# Antibody Fv replacements against a Streptomyces response regulator

An arginine on a helix of the target, a Streptomyces response regulator transcription factor, sits among glutamates and aromatic rings of the starting antibody Fv. All structures and binding effects here are model predictions, and experiments might show otherwise.

Target: MIGNDECDWAEGPVRRIRHLTEREFEVFILLGRGMSNQAISRLLLVTERTVKAHVTRVLAKLQLESRLQAGLVAQSYTRTAAPN

Starting Fv: VH: EVKLHQSGAELVNPGASVKISCKAPGYFLTYFYFEWVKQRPGHGLEWIGEIYAGLGIINYNEKFKDKATFTADTSSNTAYMQLSSLTSDDSAVYYCAKSPYDYWGQGTTVTVSS VL: DIELTQSPSSMYASLGERVTITCKASQDIDKWLNWFQQKPGKSPKTLIYHADLLADGVPSRFSGSGSGQDYSLIISSLEFEDMGIYYCLQIYSLPWTFGGGTKLELK

The two are predicted to dock like this:
């Protein structure tokens, strides 16, 4: 009786990735690589305050409670989507 | 200002088909849903449907399922919408956009002659 | 299909006036509503994501609020460049649907 639907905890957050703007998506992917706000800000050439704002919006849109959860979702997404 | 670039205006006969292109930056078609929207004067905006080439997902508004056909070429980062069996009701401006509408194309005017 | 009813369909307002445009959904859409501005001859431009998140580069006089079925776009102090047509869009359930638009004209 066990089907292919046993562990879809990320199904909701993954469906909501489509609602991220390009910049929010970039930040989201980098969270999955374990990068700090400082590292992200240097890579994307924006301030740390801007990165923090994008992280907050990613959490709100994906309906996640923490940066750690966002990173886990991003890591899972990256492995299945195989982005460059 | 970075935008999606759409193909030029079309003047066509009733019953014909047109194919509108939407060229996106870089890797956009692989990662993002692309939306198609119709705007007729006095009728506001209507969602035609969307394509997500990365996973081969296409969703049509039922109203347009027999009118519009979506394709994409990820190697050229270009999405396409073909409109078939054109009538005067199809005369409109057509937009492509990236979900969540942070980028819009400039629009393509289609005029179906009588 | 989820219907969005915008009010008013058109309005006149004076420079500096506070303007409120409403969008009512036929069901709860859990804040999955975007607001757009369209100026004559131009593509729509997104102002607000997710009911209340101001898009980058949009002046802070714009704000959004709402939950459930009832949503508002607010311009705290109208400026000349704010003239145009405003649309809401729900992205809660397919098919995505737009409101009918609100034309904002200078008094």
């Amino acid at each position: 009786m066990i089907g292919n639907d046993e562990c879809d905890w990320a199904e909701g957050p993954v469906r909501r990735i489509r609602h991220l703007t390009e910049r929010e998506f970039e930040v989201f992917i980098l969270l999955g690589r374990g990068m700090s706000n400082q590292a992200i800000s240097r890579l994307l050439l924006v301030t740390e305050r801007t990165v923090k704002a994008h992280v907050t919006r990613v959490l709100a849109k994906l309906q996640l409670e923490s940066r750690l959860q966002a990173g886990l979702v991003a890591q899972s997404y990256t492995r299945t989507a195989a982005p460059n | 200002e970075v935008k999606l670039h759409q193909s030029g205006a079309e003047l066509v006969n009733p019953g014909a088909s047109v194919k509108i292109s939407c060229k996106a930056p870089g890797y956009f078609l692989t990662y993002f849903y692309f939306e198609w929207v119709k705007q007729r004067p006095g009728h506001g905006l209507e969602w035609i449907g969307e394509i997500y080439a990365g996973l081969g997902i296409i969703n049509y508004n039922e109203k347009f399922k027999d009118k519009a056909t979506f394709t994409a070429d990820t190697s050229s980062n270009t999405a396409y919408m073909q409109l078939s069996s054109l009538t005067s009701d199809d005369s409109a401006v057509y937009y492509c956009a990236k979900s969540p509408y942070d980028y819009w194309g400039q629009g393509t005017t289609v005029t179906v002659s009588s | 299909d989820i219907e969005l009813t915008q009010s008013p369909s058109s309005m006149y307002a004076s420079l500096g006036e506070r303007v409120t445009i409403t969008c009512k959904a036929s069901q709860d859409i859990d804040k999955w509503l975007n607001w757009f501005q369209q100026k004559p001859g131009k593509s729509p431009k997104t102002l607000i994501y997710h009911a209340d998140l101001l898009a980058d580069g949009v002046p802070s006089r714009f704000s959004g609020s709402g939950s459930g079925q009832d949503y508002s776009l607010i311009i705290s102090s109208l400026e000349f460049e704010d003239m145009g047509i405003y649309y809401c869009l729900q992205i809660y359930s397919l098919p995505w649907t737009f409101g009918g638009g609100t034309k904002l004209e200078l008094k």

Binder residues carry the label VH or VL and are numbered sequentially along each chain. The arginine, target R18, forms salt bridges with VH E35 and E50 and lies against VH Y33 and VL W96. Each variant is compared with the parent sequence, the best design so far.

## 1. VH F32→K + VL D56→T

VH F32 rests against target F25, while VL D56 grazes target H54. The change is predicted to hurt binding. VH K32 forms a salt bridge with target E22, but neither it nor VH Y31 holds target F25, and VL T56 makes no stable contact. The new charge pair may not repay the lost aromatic packing.

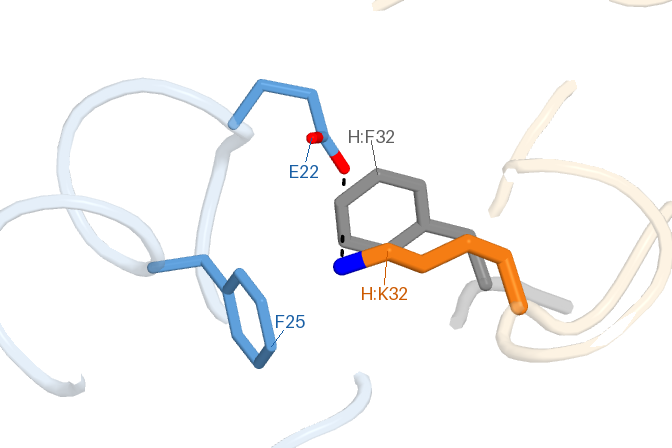
VH F32→K beside target E22 and F25, with the old side chain gray, the new one orange and target residues blue. In every panel, a dashed line is a polar contact in that particular model; the description keeps to bonds found in a majority of the models.

## 2. VH Y52→H + VL I91→A

VH Y52 only brushes target Y77, and VL I91 lies against target H19. The modelled interface becomes stronger, and this variant becomes the parent sequence. VH H52 hydrogen-bonds to target Y77, VH Y31 also engages that tyrosine, and VH T30 reaches target A82. These gains plausibly outweigh the looser contact of VL A91, although neither replacement is tested alone.

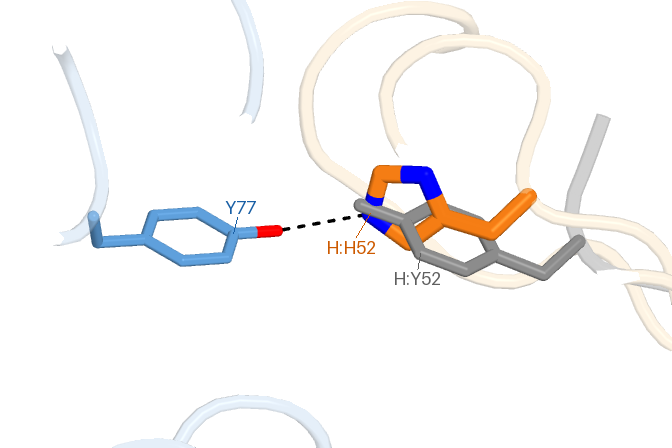
VH Y52→H beside target Y77.

## 3. VH A53→P + VH P100→G + VL L53→M + VL W96→F

VH A53 has no stable contact, while VH P100 covers target H19, L20 and T21. VL L53 meets target R57, and VL W96 meets target R18. The set is predicted to favor complex formation, and all four replacements enter the parent sequence.

VH G100 makes a backbone-to-backbone hydrogen bond with target R18, against which VH S99 now packs instead of hydrogen-bonding. VL F96 retains the arginine contact, VL M53 spans target R57 and K61, VH Y27 reaches target E22, and VL D30 bonds to target Q63. The gain cannot be assigned to one replacement.

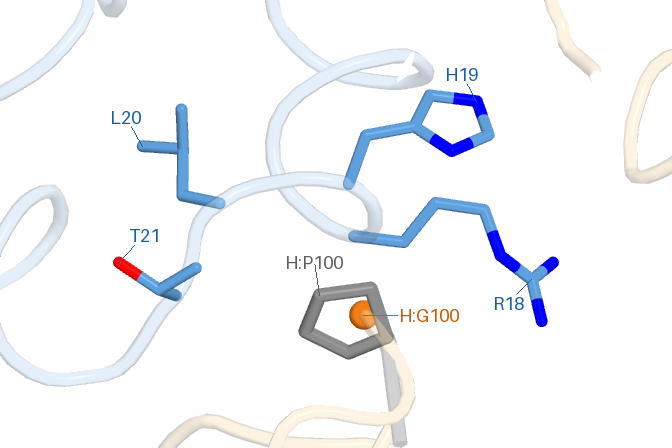
VH P100→G with target R18, H19, L20 and T21.

## 4. VL A91→L + VL F96→W

VL A91 skims target H19, and VL F96 flanks target R18. The computed effect on binding is neutral, so the parent sequence stands. Both contacts persist, suggesting that either aromatic ring can support the arginine.

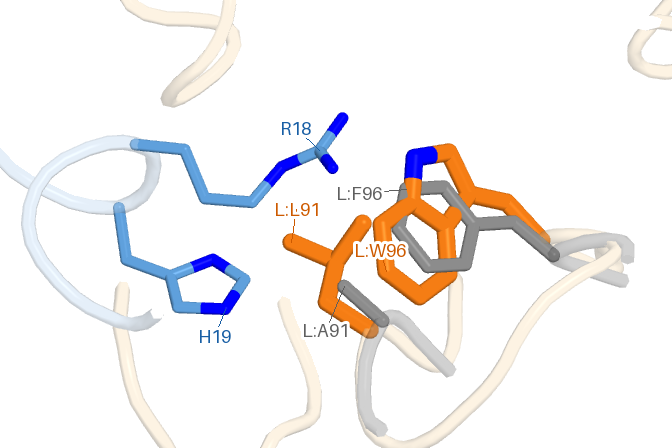
VL F96→W + VL A91→L with target R18 and H19.

## 5. VH Y27→F + VH E50→Q + VH L55→N + VL L54→V

VH Y27 hydrogen-bonds to target E22, VH E50 pairs with target R18, VH L55 covers target T80 and A81, and the VL L54 backbone bonds to target R57. Predicted binding decreases sharply. No reliable bound arrangement emerges, so new contacts are unknown. Removing a charge partner of the arginine and the tyrosine hydroxyl are both plausible causes.

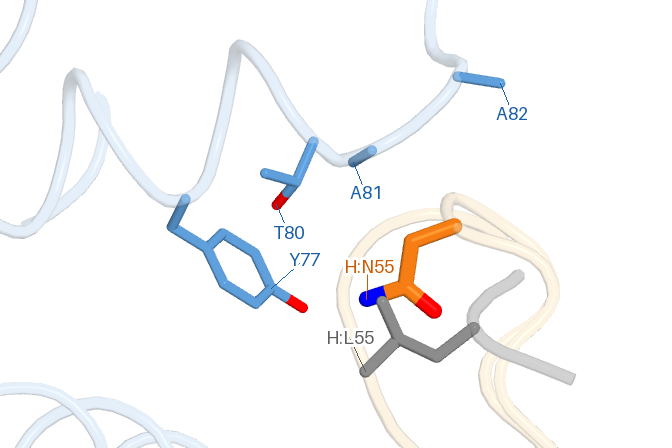
VH L55→N with target Y77, T80, A81 and A82.

## 6. VH D102→Y + VL Y49→L

Both original residues lie against target T21, and VH D102 also bonds to the backbone of target E22. The change is expected to hurt binding severely. VH Y102 keeps the packing but loses the hydrogen bond, and VL L49 makes only glancing contacts. Salt bridges from VH K3 to target E22 and VH E35 to target R18 also disappear, suggesting a disturbance that spreads across the site.

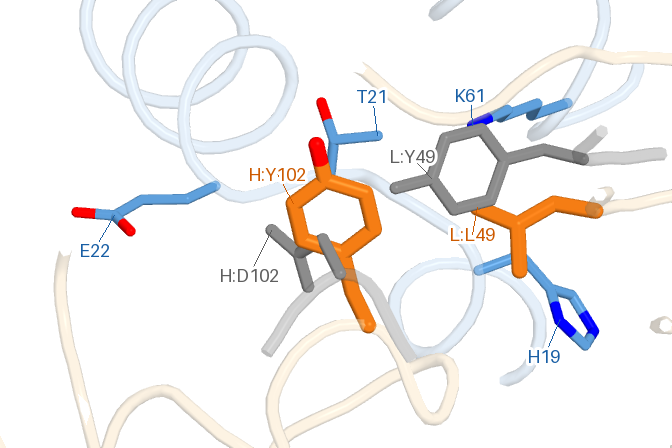
VH D102→Y + VL Y49→L with target H19, T21, E22 and K61.

## 7. VH F34→I + VH P53→A + VL M53→L + VL A91→L

Neither VH residue contacts the target consistently. VL M53 spans target R57 and K61, and VL A91 grazes target H19. The predicted interface becomes weaker. VL L53 misses target K61 and VH K98 stops packing against target E22, though VH Y31 gains target T78. Leucine's shorter reach may contribute, as may indirect effects of the VH replacements.

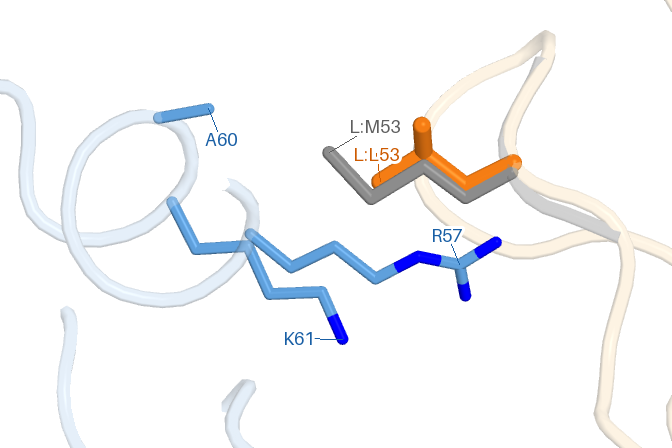
VL M53→L with target R57, A60 and K61.

## 8. VH S99→T + VH G100→D + VL D30→N + VL A91→V

VH S99 and G100 engage target R18, VL D30 bonds to target Q63, and VL A91 brushes target H19. Relative to the parent sequence, the set strongly disfavors complex formation in the model. VH D100 and VL V91 now press against target H19, and VH T99 retains its packing. However, the hydrogen bonds at VH 100 and VL 30 vanish, and VL W32 leaves target R16. These losses probably outweigh the added packing.

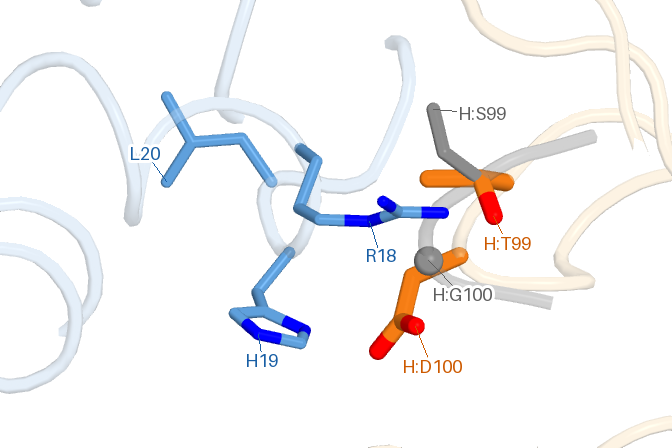
VH G100→D + VH S99→T with target R18, H19 and L20.

## 9. VH L55→S + VL M53→L + VL A91→G + VL F96→E

VH L55 covers target T80 and A81, VL M53 spans target R57 and K61, VL A91 skims target H19, and VL F96 flanks target R18. The computed effect is unfavorable for binding. VL E96 adds a salt bridge to the arginine, but VH S55 disengages and VL L53 again misses target K61. Another acid beside an already paired arginine may be worth less than the nonpolar contacts removed.

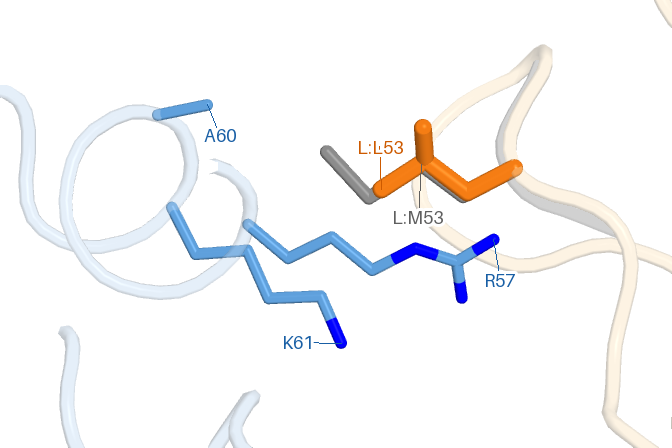
VL M53→L with target R57, A60 and K61.

## 10. VH F28→K + VH T30→I + VH L55→Y + VH K98→L

VH F28 and K98 contact target E22, and the lysine also bonds to the backbone of target L20. VH T30 and L55 together cover target T80 through A82. Predicted binding shows a large decrease. VH I30 holds its contact and VH Y55 adds target V14 and Y77, but VH K28 and L98 disengage, and the VH K3 and E35 salt bridges break. Extra peripheral packing apparently cannot replace the network around target R18 and E22.

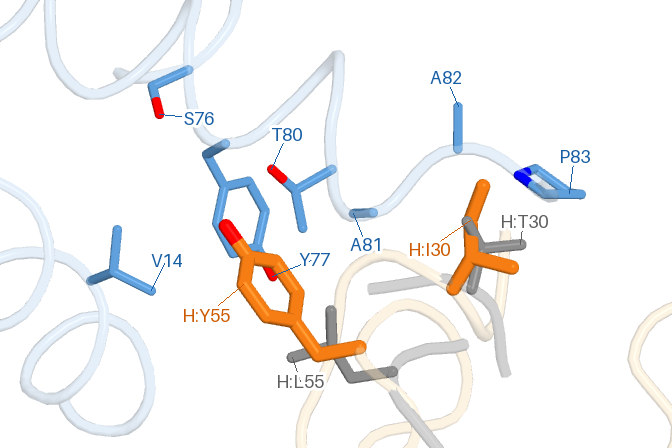
VH L55→Y + VH T30→I with target V14, Y77, T80, A81 and A82.

## 11. VH Y31→R + VH L55→K + VL W32→Y + VL A91→S

VH Y31 contacts target F25, Y77, A81 and A82, and VH L55 covers target T80 and A81. VL W32 meets target R16, H19 and K61, while VL A91 grazes the histidine. The change is predicted to be neutral for binding and is not carried forward.

VL Y32 hydrogen-bonds to target Q63 and the K61 backbone, and VL S91 to target H19. Meanwhile, VH R31 keeps only target F25, VH K55 makes faint contacts, and VH H52 loses its hydrogen bond. Polar gains in VL may offset losses in VH.

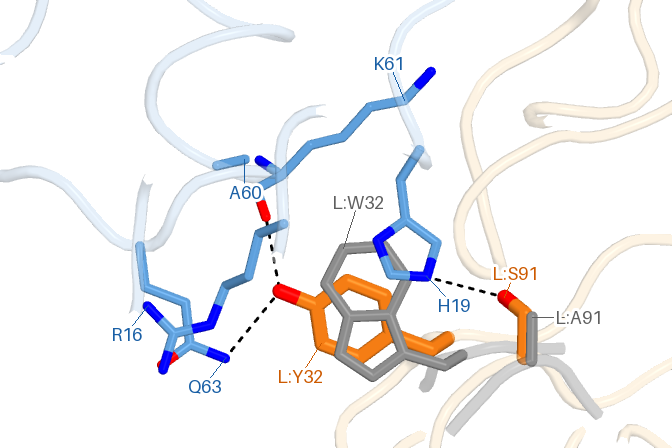
VL W32→Y + VL A91→S with target R16, H19, K61 and Q63.

## 12. VH F32→W + VH Y33→M + VH G100→Y + VL A91→Q

VH F32 rests on target F25, VH Y33 and G100 engage target R18, and VL A91 brushes target H19. The modelled interface becomes far weaker. The complex has no dependable geometry from which to read contacts. Crowding at VH 100 or loss of the ring beside the arginine could be responsible.

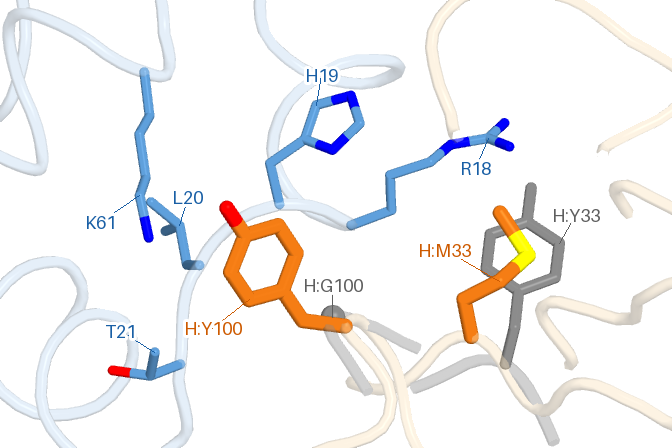
VH G100→Y + VH Y33→M with target R18, H19, L20, T21 and K61.

## 13. VH I57→K + VH G100→P

VH I57 has no lasting contact, and VH G100 bonds to the backbone of target R18. The pair seems to leave predicted complex formation unaffected, and the parent sequence stays. VH K57 remains unengaged, while VH P100 covers target H19, L20 and T21 and VH S99 takes over bonding to the arginine's backbone. Glycine and proline thus appear to offer comparable fits.

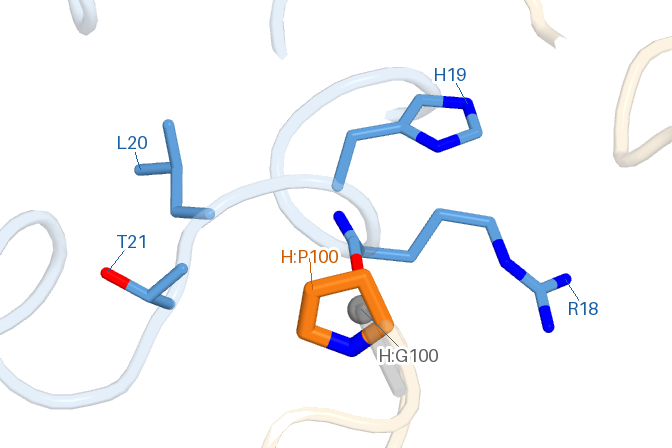
VH G100→P with target R18, H19, L20 and T21.

## 14. VH T30→F + VH S99→V + VH G100→R + VH Y103→K

VH T30 touches target A82, VH S99 and G100 engage target R18, and VH Y103 hydrogen-bonds to target E22. The computed effect is strongly unfavorable for binding. The Fv cannot be placed reliably, leaving the cause uncertain. Arginine at VH 100 may bring both bulk and repulsion near target R18, and the lost tyrosine may also matter.

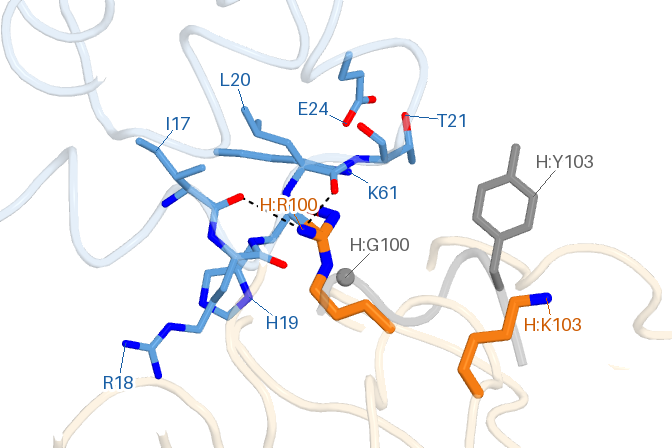
VH G100→R + VH Y103→K with target R18, H19, L20, T21 and E24.

## 15. VH Y27→F + VH G54→L + VH K98→R + VL Y49→H

VH Y27 and K98 contact target E22, with the lysine also bonding to the target L20 backbone. VH G54 skims target A81, and VL Y49 lies on target T21. Predicted binding falls steeply. VH R98 keeps the backbone bond, and VH L54 and VL H49 preserve their contacts. However, VH K3, F27, F28 and R98 all lack the earlier contacts with target E22, which probably explains much of the decline.

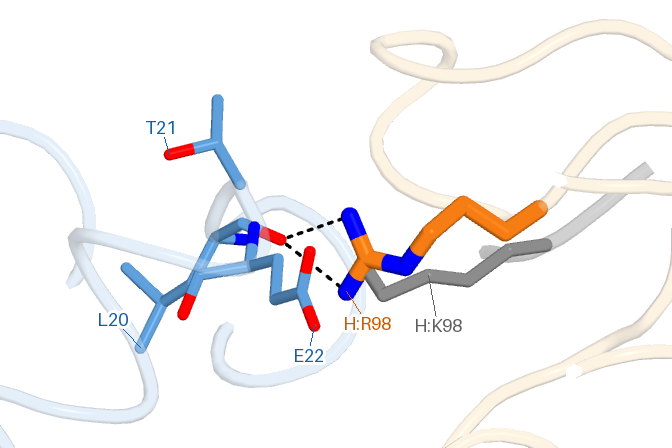
VH K98→R with target L20, T21 and E22.

## Final design and target preferences

The best design is variant 3, which carries VH Y52→H + VH A53→P + VH P100→G + VL L53→M + VL I91→A + VL W96→F. It is predicted to bind far better than the starting Fv, with a confidently modelled interface.

Final Fv: VH: EVKLHQSGAELVNPGASVKISCKAPGYFLTYFYFEWVKQRPGHGLEWIGEIHPGLGIINYNEKFKDKATFTADTSSNTAYMQLSSLTSDDSAVYYCAKSGYDYWGQGTTVTVSS VL: DIELTQSPSSMYASLGERVTITCKASQDIDKWLNWFQQKPGKSPKTLIYHADMLADGVPSRFSGSGSGQDYSLIISSLEFEDMGIYYCLQAYSLPFTFGGGTKLELK

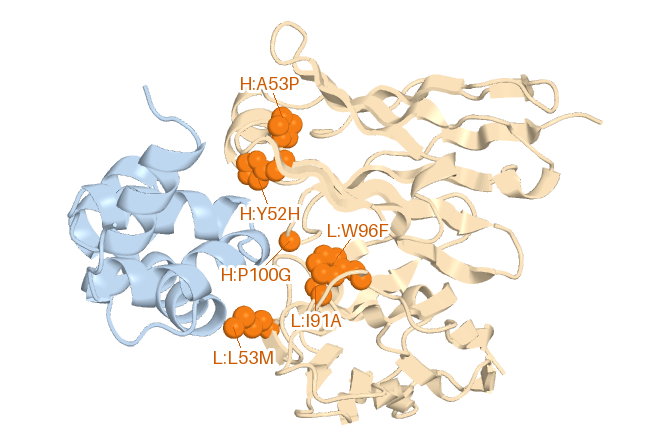
The final complex, with the target pale blue, the binder pale orange and side chains that differ from the start as orange spheres.

The predictions favor a binder that grips the target from R18 to E22. Target R18 suits acids at VH 35 and 50, flanked by aromatic rings at VH 33 and VL 96. Target E22 suits lysines at VH 3 and 98, tyrosines at VH 27 and 103, and phenylalanine at VH 28. Between them, glycine or proline fits at VH 100, while VH D102 and VL Y49 hold target T21.

Around this core, the favored design places aromatic rings at VH 31 and 32 against target F25, a hydrogen-bonding histidine at VH 52 by target Y77, leucine at VH 55 over target T80 and A81, and methionine at VL 53 across target R57 and K61. These assignments are inferences, since every variant combines replacements. The predictions argue against bulky or charged residues at VH 100, against trading aromatic packing for extra salt bridges, and against disturbing the existing partners of target R18 and E22.